# Substitutions in a minibinder against a Rubrobacter HicB antitoxin

The target was a type II toxin-antitoxin system HicB family antitoxin from Rubrobacter.

Target sequence: MEKRSETMRRFAVAIHPDPEDGGFVASIPSLPGVYGQGETEEEALEDVKAALEFTLESMAERGEELPAGDEIVRELAV

Starting binder: PSEKERREKALEIAKELVEEYSDEIEEAKRKGKRLALRKLFYAILPEAIRELDLEEMMAFIEILAEEIGPEFFSKTSIEIFHTTVRGLFERASR

Predicted starting complex, target first:
Amino acid sequence: MEKRSETMRRFAVAIHPDPEDGGFVASIPSLPGVYGQGETEEEALEDVKAALEFTLESMAERGEELPAGDEIVRELAV
Amino acid sequence: PSEKERREKALEIAKELVEEYSDEIEEAKRKGKRLALRKLFYAILPEAIRELDLEEMMAFIEILAEEIGPEFFSKTSIEIFHTTVRGLFERASR
């Protein structure tokens, strides 16, 4: 029987076009300094995930408290 | 240590790690897979962090990209590595 992990962290990701190099840049608004980039939105998402995993693993190795993650994200259309 | 000494140390570590990951790097380069190279970069960074301080790491990032092949890394991709590592060090100091 598979169990859902209580330690799974969820982070909201913002993705936008990169005006300087083309493609896309991804960021995590709740964790400043963690970014990714890619030629597609999907690649940028994979890249920011790699950056996030590196950051969390490095924080854990250094004995730092890990962020809990985002619980609620909403979009507003204007 | 001087900026030159920091850069020399970063170069030594970068050459060691490029050699260690040479098969993976060359395969990713042959296939033109920039995302794979970035994932390798993130696999390498923790090993370098064990040897280098923040300023040495800033130089290391540029040197590693040069050793792998600068044509595979955009300006934005290098800035992201810099920002990610600097954030890690600054967060730890708080």

All structures and binding outcomes here came from computation, not experiment.

## Y to R at position 42

In the binder's helix 2, Y42 packed against target A50, A51 and F54. With arginine there, modelled binding dropped sharply, and the starting design remained the parent for further substitutions. The variant could not be placed reliably on the target. A charged, flexible side chain was probably a poor replacement for a ring on this nonpolar patch.

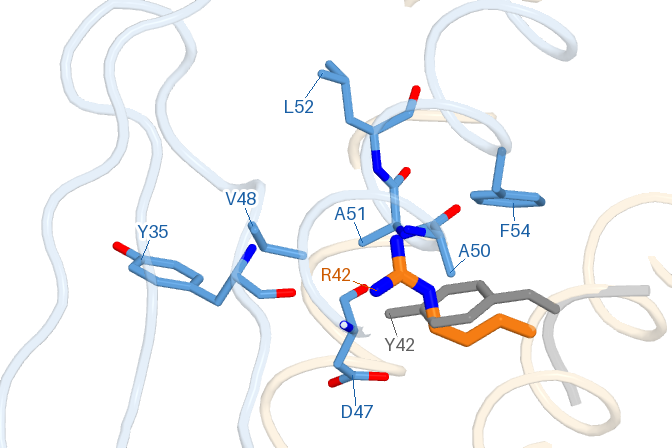
Y to R at position 42, overlaid on the parent's pose near target A50, A51 and F54, with the old side chain gray, the new orange and target residues blue. These views use one predicted model apiece and draw its polar contacts as dashes; a bond that most other predictions lack is treated as absent in the text.

## T to V at position 84

Binder T84, in helix 4, lay against target F54. The computed verdict was improved binding, and this design became the parent. V84 still touched F54, while binder S74 and S77 gained hydrogen bonds to target Q37. Valine has threonine's shape with a methyl in place of the hydroxyl, which likely suited the aromatic neighbor.

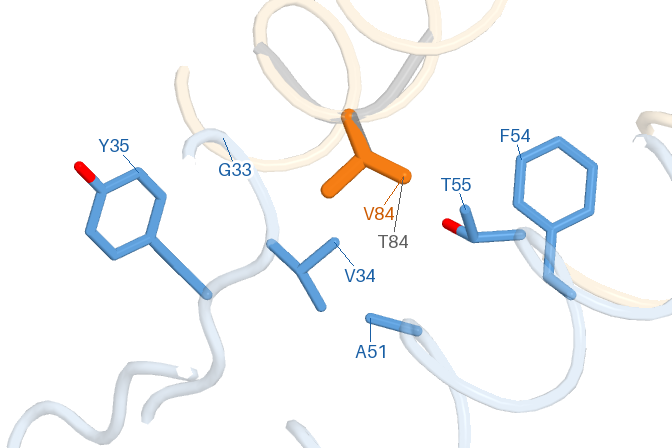
T to V at position 84, near target A51 and F54.

## K to N at position 39, Y to R at position 42

In helix 2, binder K39 formed a salt bridge with target E46, and Y42 covered the nonpolar patch. This was probably a much worse binder, and it was dropped. The pose shifted: N39 hydrogen-bonded to target Q37, R42 paired with target D47, and binder L35, R38 and L45 lost packing contacts. Arginine at 42 had already been damaging alone, so the cost of N39 was unclear.

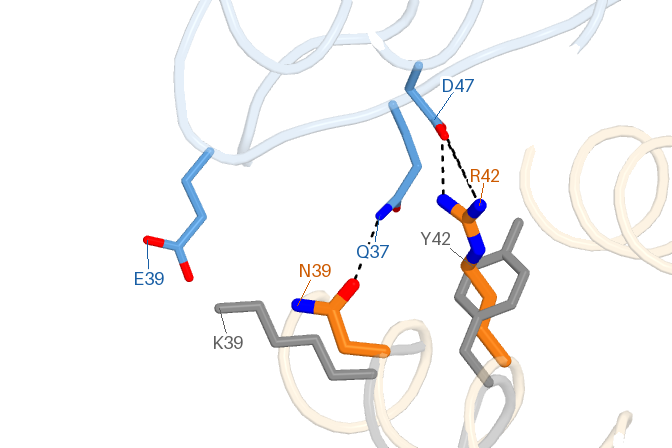
K to N at 39 and Y to R at 42, with the old binder overlaid on the new pose, near target Q37 and D47.

## R to H at position 50

Binder R50, in helix 2, made a salt bridge with target E61. Histidine made no appreciable difference to predicted complex formation, and the parent stayed. H50 packed against E61 and hydrogen-bonded to it, suggesting that a full positive charge was unnecessary.

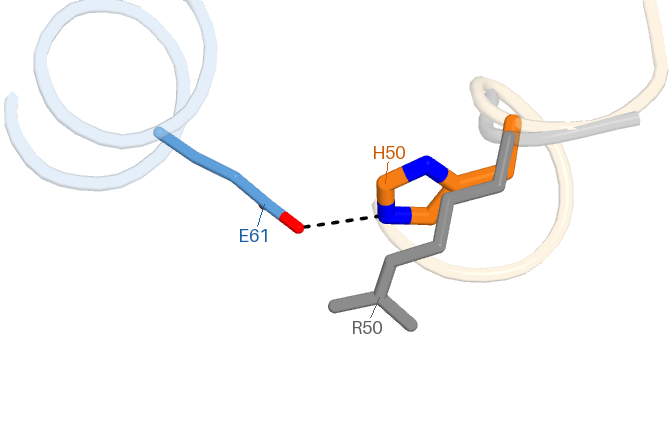
R to H at position 50, beside target E61.

## I to T at position 80, F to M at position 89

In helix 4, binder I80 rested on target strand residues Y35, G36 and Q37, while F89 only grazed target R62. Predicted affinity fell far below the parent's, and neither substitution was kept. T80 touched only Y35, M89 made no lasting contact, and hydrogen bonds from binder S77 and R91 disappeared. Poorer coverage of the strand by the smaller, polar threonine was a plausible cause, though M89 may have contributed.

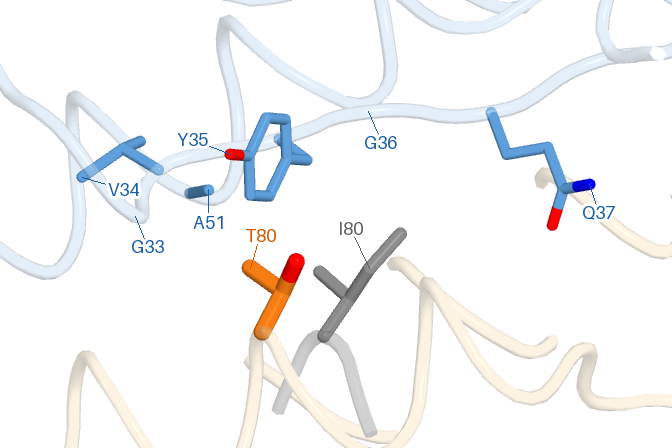
I to T at position 80, near target Y35, G36 and Q37.

## S to A at position 77, V to L at position 84

Binder S77, in helix 4, packed against target Q37 and made a backbone hydrogen bond with it; V84 touched target F54. Modelled binding dropped steeply, and the design was discarded. No dependable pose emerged. Leucine may have crowded a site that fitted valine, but the loss of serine could also have mattered.

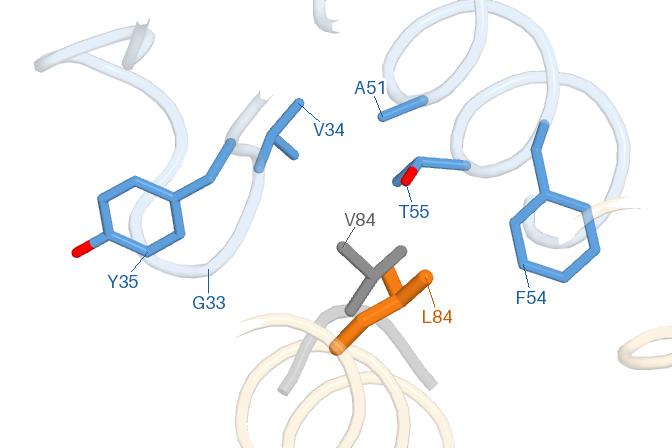
V to L at position 84, near target A51, F54 and T55.

## L to K at position 88

Binder L88, in helix 4, packed against target F54 and S58. The predicted verdict was greatly reduced binding, so leucine stayed. K88 touched the same residues, leaving the contacts uninformative. One possibility was the cost of partly burying a charge beside F54.

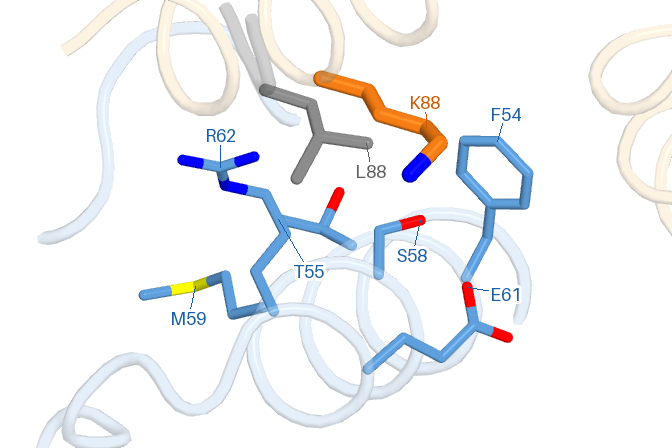
L to K at position 88, near target F54 and S58.

## T to R at position 76, L to V at position 88

In the parent's helix 4, T76 only brushed target Q37, and L88 lay on target F54 and S58. This was probably a better binder, and it became the parent. R76 formed salt bridges with target D18, E20 and D21, and V88 retained leucine's partners, although binder S77 lost its backbone hydrogen bond. A long, positive side chain plausibly suited that acidic cluster, but neither substitution was tested alone.

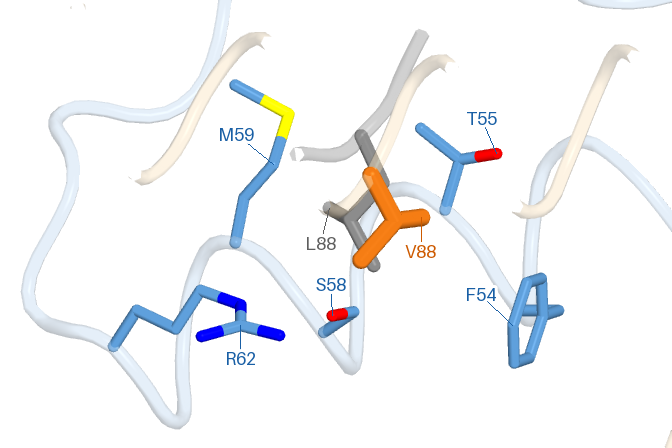
L to V at position 88, near target F54, T55 and S58.

## R to N at position 38, V to I at position 84

Binder R38, in helix 2, packed against target D47 and formed a salt bridge with it; V84 now touched target A51 and F54. The computed consequence was a loss of binding, and the parent stood. N38 made only a hydrogen bond to D47, I84 kept valine's partners, and binder S77 traded packing for a hydrogen bond with target Q37. The missing charge pair, the extra bulk at 84, or both could have been responsible.

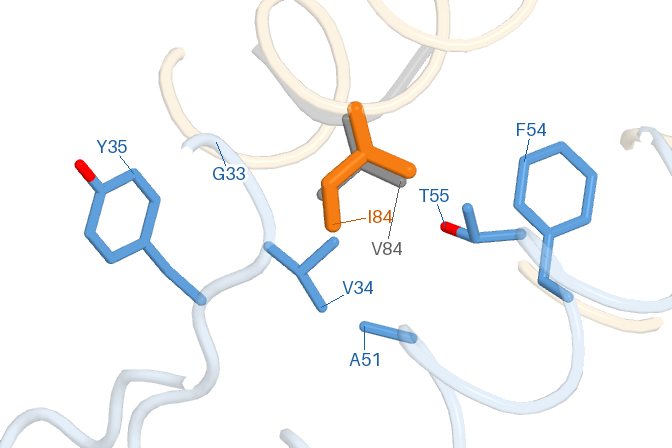
V to I at position 84, near target A51 and F54.

## I to Y at position 80

Binder I80 spanned target Y35, G36 and Q37. With tyrosine, predicted affinity diminished, and isoleucine was kept. Y80 reached target V25 but lost G36. Glycine has no side chain, and isoleucine perhaps filled the space above it better than a rigid ring did.

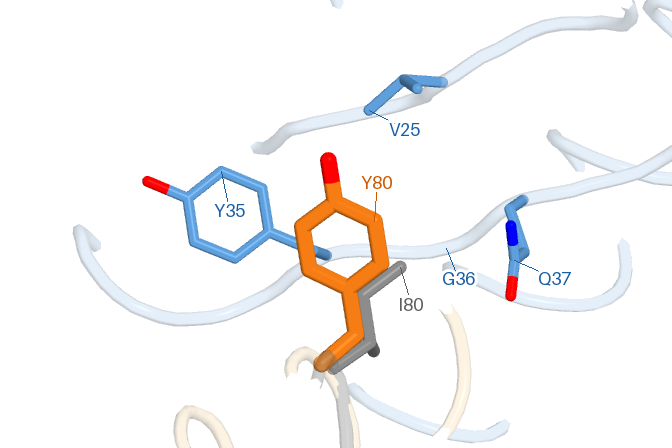
I to Y at position 80, near target V25, Y35, G36 and Q37.

## P to L at position 46

Binder P46, within helix 2, touched target F54. Modelled binding rose, and this design became the parent. L46 packed against target F54, E57 and S58, although binder I49 and A92 lost their contacts. Leucine's longer reach probably helped, and it also supplied the backbone NH that proline lacks, which may have steadied the helix.

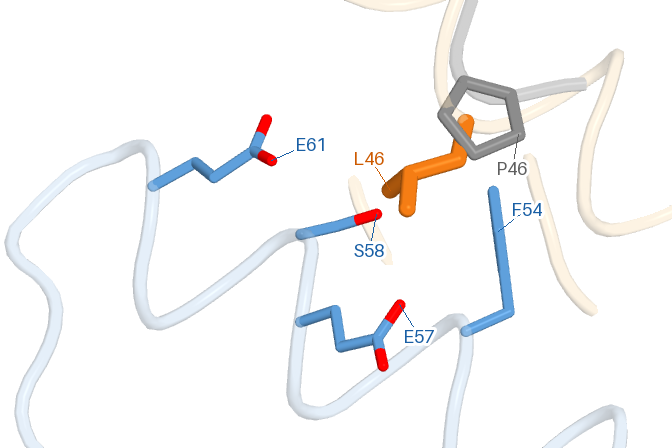
P to L at position 46, near target F54, E57 and S58.

## K to D at position 33

K33 sat in a binder loop, with no persistent target contact. The computed verdict was essentially unchanged binding, and the parent stayed. D33 also made no lasting contact, which likely explained why reversing the charge mattered so little.

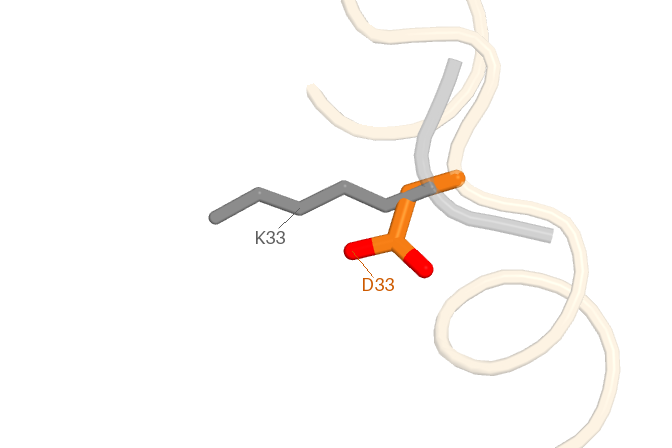
K to D at position 33, with no target residue close enough to draw.

## R to Y at position 7

Binder R7, in helix 1, lay away from the target. Tyrosine was probably a neutral change for binding and was not kept. Its ring likewise found no partner on the target.

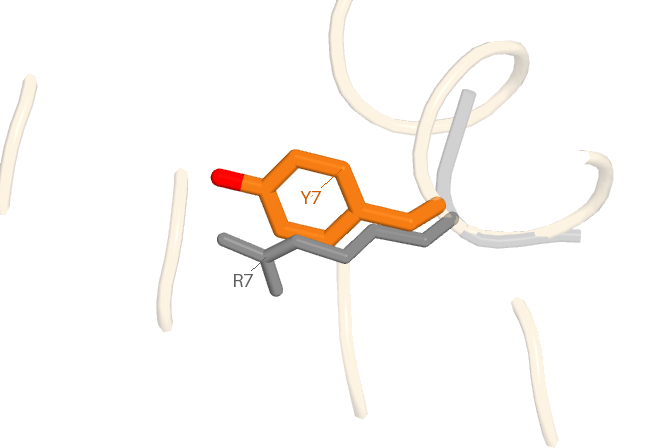
R to Y at position 7, with no target residue nearby.

## I to L at position 13

Binder I13, also in helix 1, had no regular contact with the target. Predicted complex formation showed little difference, so the parent stood. L13 remained outside the interface and preserved the side chain's size and nonpolar character.

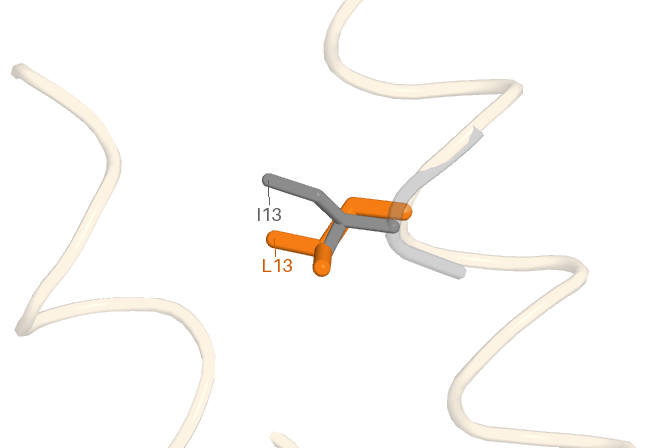
I to L at position 13, with no target residue in range.

## L to I at position 35

Binder L35, in helix 2, packed against target E46 and D47. Predicted affinity stayed near the parent's, and leucine was retained. I35 touched the same pair, suggesting that either branching pattern fitted.

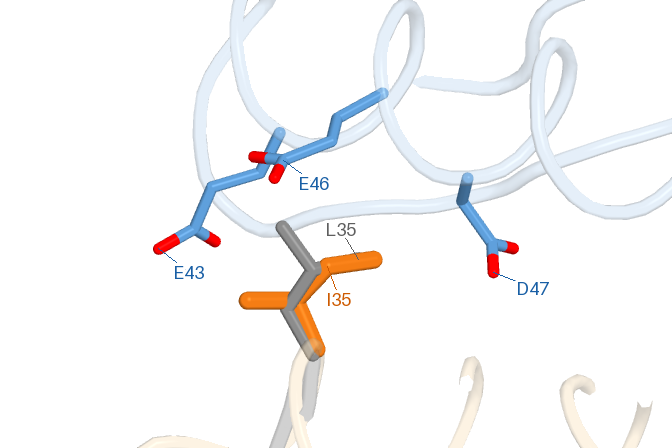
L to I at position 35, near target E43, E46 and D47.

## K to A at position 31, R to T at position 50

Binder K31, in helix 1, had no stable target contact, whereas R50 paired with target E61. Modelled binding held about steady, and the parent was unchanged. A31 stayed off the interface, and T50 scarcely reached E61. Together with the histidine design, this suggested that the salt bridge contributed little.

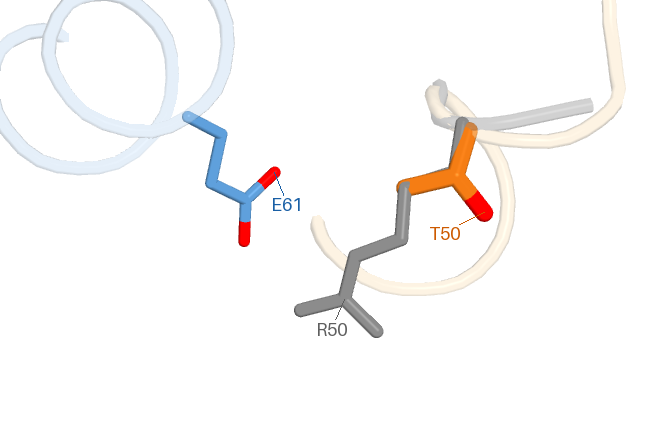
R to T at position 50, beside target E61.

## The resulting design and the target's preferences

The best design carried four substitutions: P to L at position 46, T to R at position 76, T to V at position 84 and L to V at position 88. It was predicted to bind far better than the starting design, with a confidently modelled interface.

Final binder: PSEKERREKALEIAKELVEEYSDEIEEAKRKGKRLALRKLFYAILLEAIRELDLEEMMAFIEILAEEIGPEFFSKRSIEIFHTVVRGVFERASR

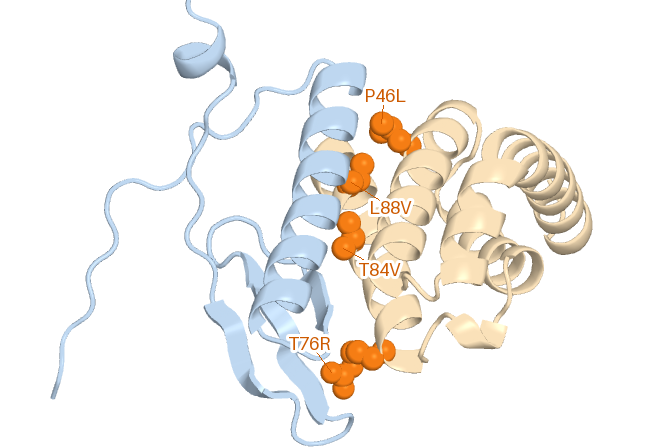
The final complex, with the target pale blue, the binder pale orange and the substituted side chains as orange spheres.

The predictions favored nonpolar packing around target F54, supplied by binder Y42, L45 and L46 in helix 2 and V84, V85 and V88 in helix 4. The clearest preferences were tyrosine over arginine at 42, leucine over proline at 46 and valine over threonine at 84. On the target's Y35 to Q37 strand, they favored isoleucine at binder position 80.

Around this core, the favored design set positive side chains against target acids: R38 with D47, K39 with E46, and R76 with D18 and D21. None was tested in isolation, and the pairing of binder R50 with target E61 appeared dispensable.

The predictions argued against arginine at 42, lysine at 88 and tyrosine at 80. Threonine at 80 and residues larger than valine at 84 were also suspect, though they were seen only alongside other substitutions.